# Minibinder design review: a Bacteroidota RES domain-containing protein

The target is a RES domain-containing protein from Bacteroidota.

Target sequence: MHIYRIAQESFAMDLSGKGAWMNGGRWNSEGRFSLYASASRALALLEILAHAPAKMLTVKPYILLTLEVADTVQTEQIFPEMLPADWEVSESAQTTAQLGDRFLKRGEALLLMVPSVIMPEERNYVLNPLHADMKKVKIVHQRRVVFDKRLF

Starting binder: DAYRAVRRAFRRGDFDAADEIMRDHLSRDQSSELQDEILQELIENPEARRAMKEQYYDERPFDNF

The predicted pose of the binder on its target:
Amino acid sequence: MHIYRIAQESFAMDLSGKGAWMNGGRWNSEGRFSLYASASRALALLEILAHAPAKMLTVKPYILLTLEVADTVQTEQIFPEMLPADWEVSESAQTTAQLGDRFLKRGEALLLMVPSVIMPEERNYVLNPLHADMKKVKIVHQRRVVFDKRLF
Amino acid sequence: DAYRAVRRAFRRGDFDAADEIMRDHLSRDQSSELQDEILQELIENPEARRAMKEQYYDERPFDNF
Repeated sequence: MHIYRIAQESFAMDLSGKGAWMNGGRWNSEGRFSLYASASRALALLEILAHAPAKMLTVKPYILLTLEVADTVQTEQIFPEMLPADWEVSESAQTTAQLGDRFLKRGEALLLMVPSVIMPEERNYVLNPLHADMKKVKIVHQRRVVFDKRLF
Repeated sequence: DAYRAVRRAFRRGDFDAADEIMRDHLSRDQSSELQDEILQELIENPEARRAMKEQYYDERPFDNF
């Protein structure tokens, strides 16, 4: 299967999850290695447009990665029905981070499939870089992202 | 000594090496405990924590969604 990640060029080839370790994320607390990806290129683009400052996107180069993951890897899933009604707001970030931290600490699956805040019917993925199957994750394509000026 | 090797990798900013050692040479419980210990040490040393974050701030990935 293919999943997609947009990252700043200087970090794009680094699949360690150091950014999430350093800063935390929606699905992980600071101090946990994790790596985020989206089910489609379009969703990956929407996610970075929603989260990154426009000035950063205009002055730094970004790479769109295609990651290939074997269909046989173990995947856990969080359905929207499992979440509090207000999980999408920043006040609920601790709840989603606790769920992601549980996935990362258990270490049983490589992938956690999670709903997107921006497009709830679509899926993002959290990868566990410390899972043995992380060695089976390959970058199979990369290109620079051109941010069309109409996206701002 | 896998623990010392992970800590050396952290001190030099080699997070790929840290992940590889934790993945290949520590149990899940050992890796989890070591990550907690390192985070706690950084919390207790705000200058070291700030310096590490400043190394990556302008290059921070905005993909933790």

All structures and mutation effects described here are computed predictions, not measurements.

## Round 1

Together, the binder mutations p.Gln35Phe and p.Asn64Asp are predicted to weaken binding greatly. In the starting binder, Gln35 in helix 3 hydrogen-bonds to the backbone of target Phe33, and Asn64 in the C-terminal loop bonds to the backbones of target Gly24 and Arg26. The variant cannot be placed reliably. Both mutations remove an amide that can donate hydrogen bonds, so either could be responsible. The starting design remains the running best.

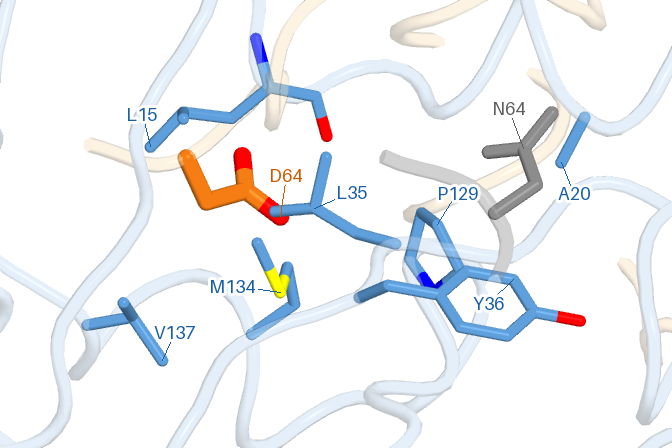
The p.Asn64Asp site, overlaid on the earlier pose, with the old side chain gray, the new one orange and target residues including Ala20 and Tyr36 blue. These views use one predicted model apiece and draw its polar contacts as dashes; the discussion ignores those that don't recur across predictions.

## Round 2

The calculation strongly disfavors p.Phe15Pro with p.Phe65Arg, and neither is kept. Binder Phe15 in helix 2 lies against target Lys18, Trp21 and Phe33, while the terminal Phe65 meets target Tyr36, Glu47 and His51. No dependable pose emerges for the variant. Proline removes an aromatic face and restricts the backbone, a plausible cost that cannot be separated from the effect of the new arginine.

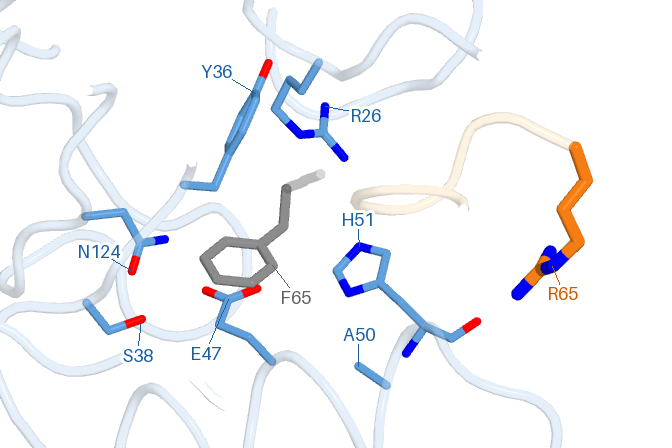
The p.Phe65Arg site, overlaid on the earlier pose, with target Tyr36, Glu47 and His51.

## Round 3

For p.Phe10Leu with p.Lys53Arg, the predicted effect is strongly negative, so the running best stands. Binder Phe10 in helix 1 rests on target Trp21 and Phe33, and Lys53 in helix 4 forms a salt bridge with target Glu30. The replacements preserve hydrophobicity and positive charge, respectively. With the variant's placement uncertain, the contacts do not explain so large a loss.

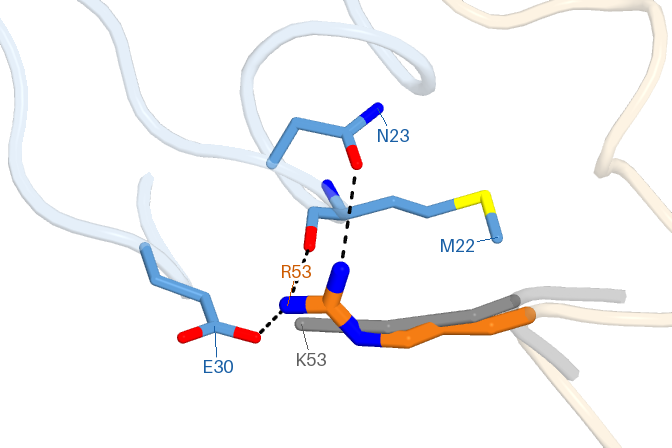
Binder p.Lys53Arg with target Met22, Asn23 and Glu30.

## Round 4

Combining p.Phe10Tyr and p.Leu42Tyr is expected to reduce affinity sharply, and the pair is dropped. Binder Phe10 and Leu42, the latter in helix 3, both touch target Trp21. Two tyrosines may crowd that ring or bury hydroxyl groups without partners, although there is no trustworthy pose to check this against.

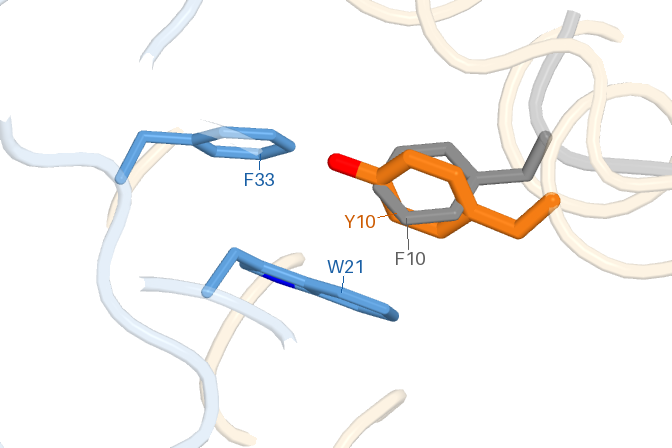
Binder p.Phe10Tyr with target Trp21 and Phe33.

## Round 5

Predicted binding is greatly reduced by p.Phe15Leu with p.Arg49Lys, leaving the starting design in place. Leucine offers less surface than binder Phe15 does to target Trp21 and Phe33. In helix 4, lysine keeps the charge that pairs Arg49 with target Glu30 but has a shorter reach. Either difference might matter, as the variant finds no convincing position on the target.

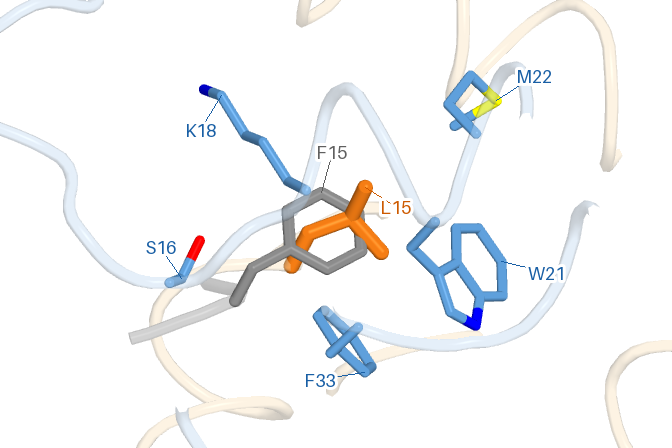
The p.Phe15Leu site, overlaid on the earlier pose, with target Lys18, Trp21 and Phe33.

## Round 6

Together, p.Asp16Glu and p.Arg28Pro are predicted to strengthen binding greatly, and both enter the running best. In helix 2, binder Glu16 now touches target Asp14, though the like charges remain close. In helix 3, Arg28 gives up a hydrogen bond to the backbone of target Arg106, and Pro28 only grazes target Lys105 and Arg106. The contacts alone do not explain the gain. Proline may steady the start of the helix, or it may help to remove a positive charge beside basic target residues.

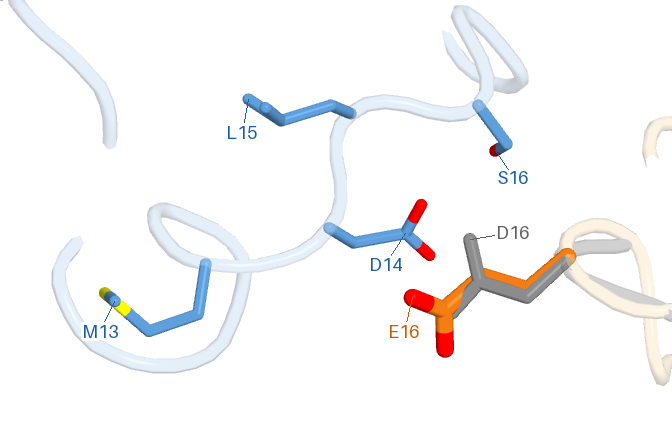
Binder p.Asp16Glu with target Met13, Asp14, Leu15 and Ser16.

## Round 7

With p.Pro61Ala and p.Phe65Asn, predicted binding is essentially unchanged, and neither is adopted. Binder loop position 61 makes only glancing contact with either side chain. Asn65 trades the ring's packing against target Tyr36, Ala37, Glu47 and Asn124 for a hydrogen bond to target His51. A polar contact may therefore compensate for lost packing at the terminus.

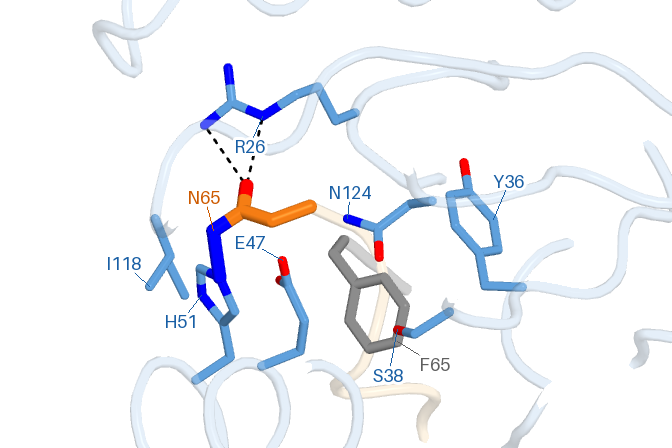
Binder p.Phe65Asn with target Tyr36, Glu47, His51 and Asn124.

## Round 8

The pair p.Phe10Lys and p.Asp19Gly is strongly disfavored by the calculation and is set aside. Binder Lys10 still reaches target Trp21 but loses Phe33. In helix 2, Asp19 lies against target Ser16, Phe33 and Leu130, whereas Gly19 only brushes Leu130. Both mutations thus uncover target Phe33, a likely cost, and glycine may also loosen the helix. Farther away, binder Phe65 loses target Tyr36 and Ala37.

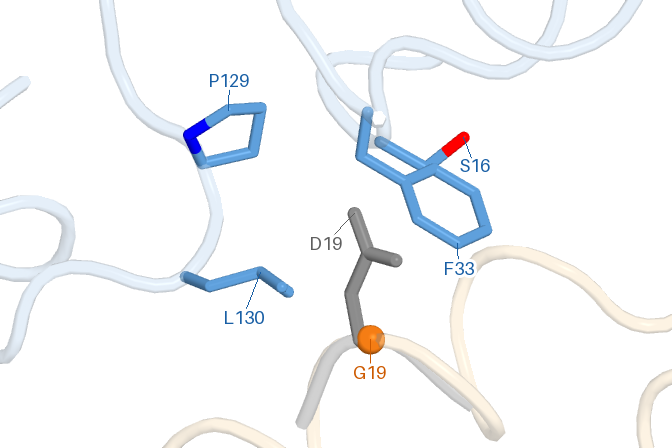
Binder p.Asp19Gly with target Ser16, Phe33, Pro129 and Leu130.

## Round 9

Introducing p.Asp19Val and p.Tyr57Gly is expected to enhance affinity, and this variant becomes the running best. Binder Val19 keeps the aspartate's contacts and adds target Pro129. A nonpolar side chain plausibly suits this largely hydrophobic patch better than a carboxylate or no side chain. Loop position 57 scarcely meets the target before or after, but glycine could let the loop resettle: binder Asn64 regains its backbone bond to target Arg26, while Phe65 leaves target Tyr36 and Ala37.

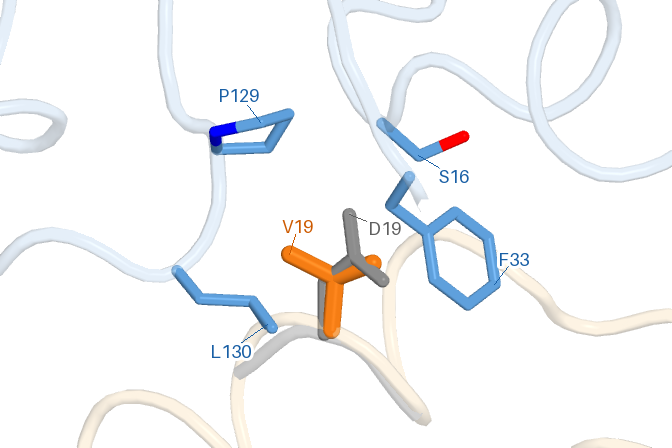
Binder p.Asp19Val with target Ser16, Phe33, Pro129 and Leu130.

## Round 10

The predicted effect of p.Phe62Asp with p.Phe65Ile is about neutral, so the running best stays. Binder loop residue Phe62 covers target His51, Ala52, Pro53 and Met56, whereas Asp62 forms a salt bridge with target Arg5. Ile65 keeps target Glu47 and Asn124 and exchanges His51 for Tyr36. Binder Asn64 loses its bonds to target Gly24 and Arg26, so gains and losses may cancel.

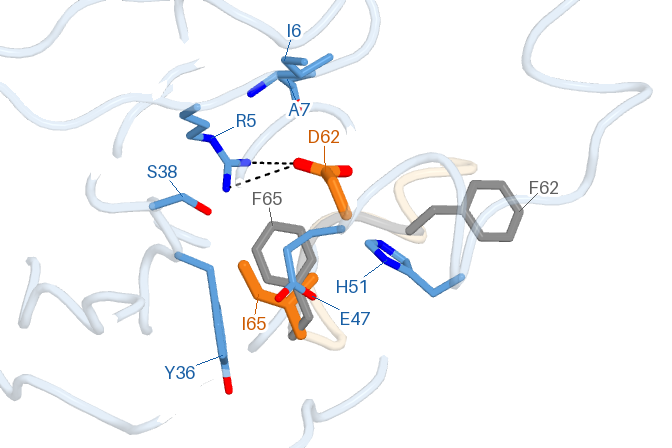
Binder p.Phe62Asp and p.Phe65Ile with target Arg5, Tyr36, Glu47 and His51.

## Round 11

The calculation has no clear preference for or against p.Phe62Arg with p.Phe65Met, and they are not retained. Binder Arg62 leaves the patch around target Pro53 to hydrogen-bond with the backbone of target Gly25. Met65 lies against target Tyr36 and Ala37, and its backbone bonds to target Trp27 and Asn124. Binder Asp63 loses its salt bridge to target Arg5. The loop appears to have several comparable arrangements.

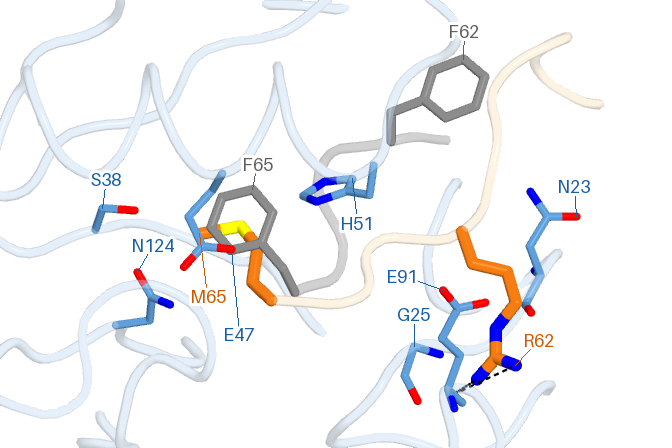
Binder p.Phe62Arg and p.Phe65Met with target Gly25, Glu47, His51 and Asn124.

## Round 12

Pairing p.Arg23Ile with p.Asp58Lys is predicted to weaken binding, and both are discarded. Binder Arg23 in helix 2 hydrogen-bonds to the backbone of target Pro129 and extends along Leu130, His131, Ala132, Met134 and Lys135. Isoleucine, shorter and lacking a side-chain donor, keeps only Leu130. In the binder loop, Lys58 loses the aspartate's contact with target Phe11. The lost reach at position 23 is a reasonable explanation, though it is not isolated.

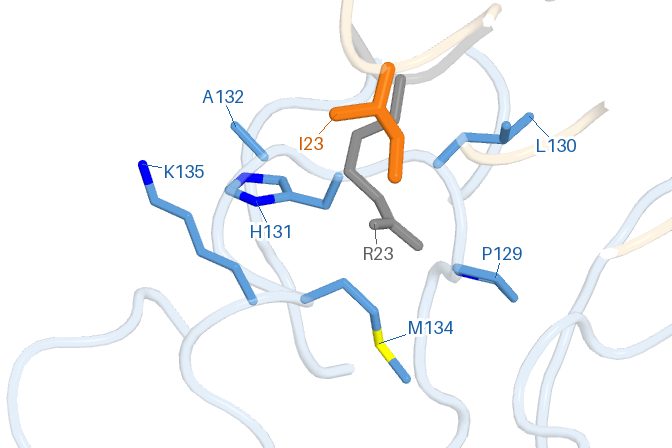
Binder p.Arg23Ile with target Pro129, Leu130, His131 and Ala132.

## Round 13

Predicted binding stays about the same with p.Glu16Asp and p.Ser32Ala, and the running best holds. Binder Asp16 no longer touches target Asp14 but remains near its charge. In helix 3, Ser32 hydrogen-bonds to target Arg32; Ala32 does so through its backbone and also meets target Lys105. Reverting position 16 at little apparent cost hints that Pro28 matters more in round 6, although Ala32 could mask a loss.

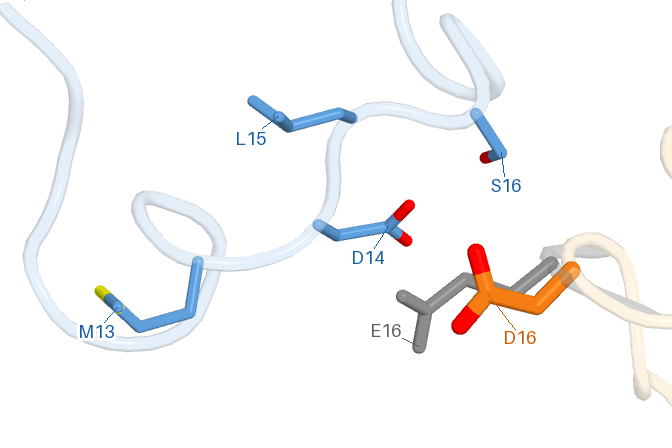
Binder p.Glu16Asp with target Met13, Asp14, Leu15 and Ser16.

## Round 14

The mutations p.Lys53Arg and p.Glu59Ile leave expected affinity roughly level and are not carried forward. Binder Arg53 preserves the lysine's bonds to target Glu30 and the Met22 backbone, and adds one to target Asn23. Loop residue Ile59 settles against target Phe11, Lys18 and Met22, where Glu59 has no lasting contact. Extra contacts evidently do not guarantee a better prediction.

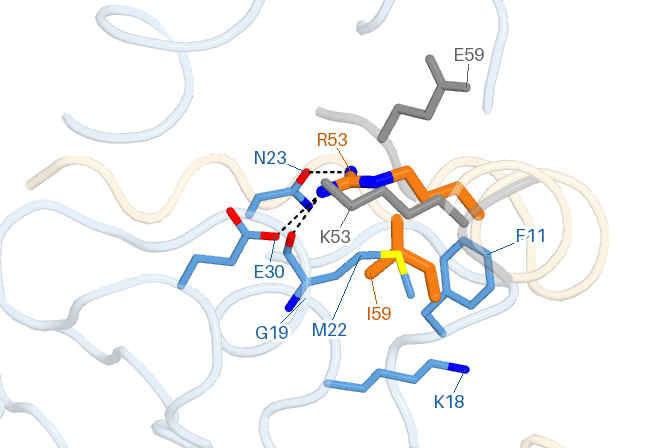
Binder p.Lys53Arg and p.Glu59Ile with target Phe11, Lys18, Met22, Asn23 and Glu30.

## Round 15

For p.Glu16Gln with p.Arg23Lys, the predicted effect is negligible, and the running best is unchanged. Binder Gln16 still touches target Asp14, now without a like charge. Lys23 loses the bond to target Pro129 but stays against Leu130, His131 and Ala132. Set beside round 12, this suggests that length or positive charge matters more at position 23 than that particular bond.

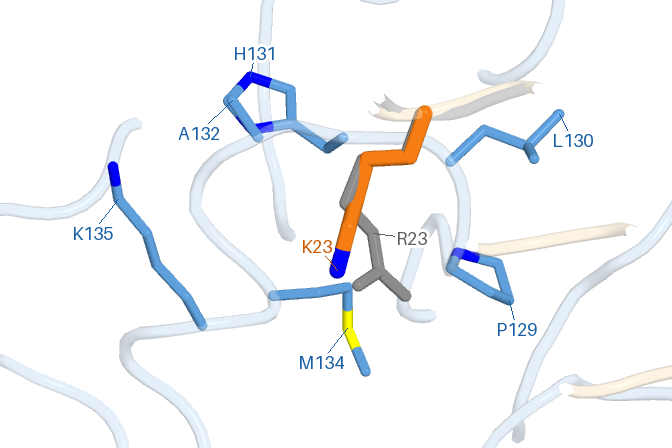
Binder p.Arg23Lys with target Pro129, Leu130, His131 and Ala132.

## Round 16

Predicted binding is improved by p.Phe10Leu with p.Arg60Asp, and both join the running best. Binder Leu10 only skims target Trp21 and Phe33, on which the phenylalanine rests. In the loop, Asp60 lies against target Phe11, replacing the arginine's faint contact with target Asn23, and Pro61 leaves target Gly19. A better-seated loop may account for the gain, but neither mutation is tested alone. Leu10 also appears in round 3, so its partner mutation or the surrounding sequence seems to matter.

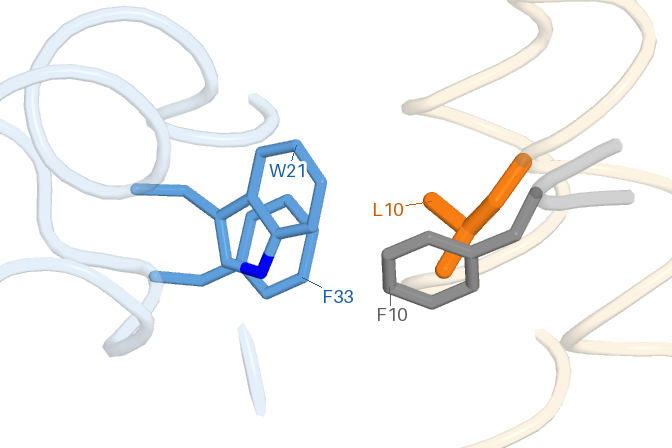
Binder p.Phe10Leu with target Trp21 and Phe33.

## Round 17

Adding p.Asp24Gly and p.Gln35Tyr has a strongly negative predicted effect, and neither is kept. In helix 2, binder Gly24 loses only a marginal contact with target Lys135, though it may destabilize the helix. Tyr35 gives up the glutamine's bond to the backbone of target Phe33, instead meeting target Trp21 and Gly31 and bonding to Glu30. Binder Tyr56 and Glu59 lose their bonds to target Lys18 and Lys60, respectively, suggesting that the binder shifts to accommodate the ring.

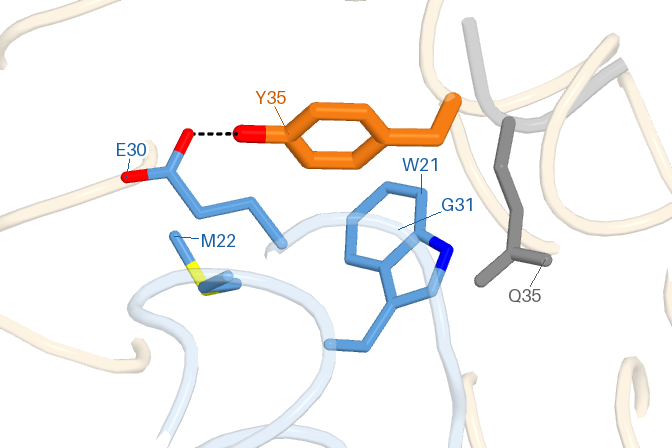
The p.Gln35Tyr site, with the old binder overlaid on the new pose, beside target Trp21, Met22, Glu30 and Gly31.

## Round 18

Together, p.Met22Tyr and p.Gln35Tyr are expected to reduce affinity greatly, so the running best stands. In helix 2, binder Tyr22 keeps the methionine's contact with target Leu130 but loses Phe33. Tyr35 again lacks the backbone bond, this time lying against target Leu104, Lys105 and Leu130. Binder Asp36 gains a salt bridge to target Lys105, but Phe15 comes away from target Trp21 and Met22. The added bulk may displace the helices from their aromatic partners.

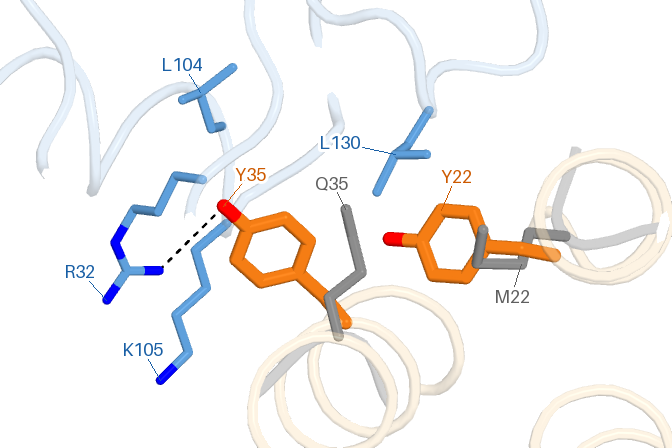
The p.Met22Tyr and p.Gln35Tyr sites, with the old binder overlaid on the new pose, beside target Arg32, Leu104, Lys105 and Leu130.

## The best design

The round 16 variant is the best overall, with a confidently modelled interface and predicted binding far stronger than the starting design's. It carries p.Phe10Leu, p.Asp16Glu, p.Asp19Val, p.Arg28Pro, p.Tyr57Gly and p.Arg60Asp.

Final binder: DAYRAVRRALRRGDFEAAVEIMRDHLSPDQSSELQDEILQELIENPEARRAMKEQYGDEDPFDNF

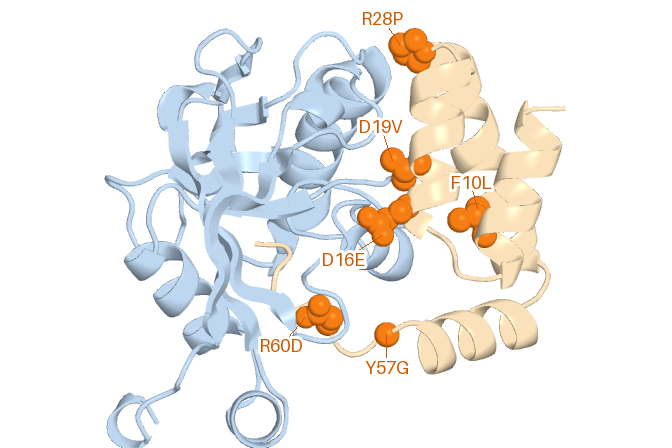
The whole final complex, with the target pale blue, the binder pale orange and side chains that differ from the start as orange spheres.

## What the target wants

The predictions favor hydrophobic cover over target Trp21, Phe33 and Leu130, supplied by binder Phe15, Val19, Met22, Leu42 and Met52. Around it, they favor glutamine at binder position 35 to bond with the target backbone, and a long, basic side chain at 23. The best design also has Pro28 and pairs binder Asp36 with target Arg32, and binder Arg49 and Lys53 with target Glu30.

In the binder's C-terminal loop, Asn64 bonds to the target backbone and Asp63 pairs with target Arg5. Positions 62 and 65 accept varied side chains in the later designs, just as helical position 16 accepts Asp, Glu or Gln.

The calculations disfavor variants with an aromatic residue at binder position 35, proline or leucine at 15, glycine at 19 or 24, isoleucine at 23, lysine at 10, tyrosine at 10, 22 or 42, or aspartate at 64. Because every mutation comes with a partner, these preferences are inferences, and avoiding a ring at 35 has the most consistent support.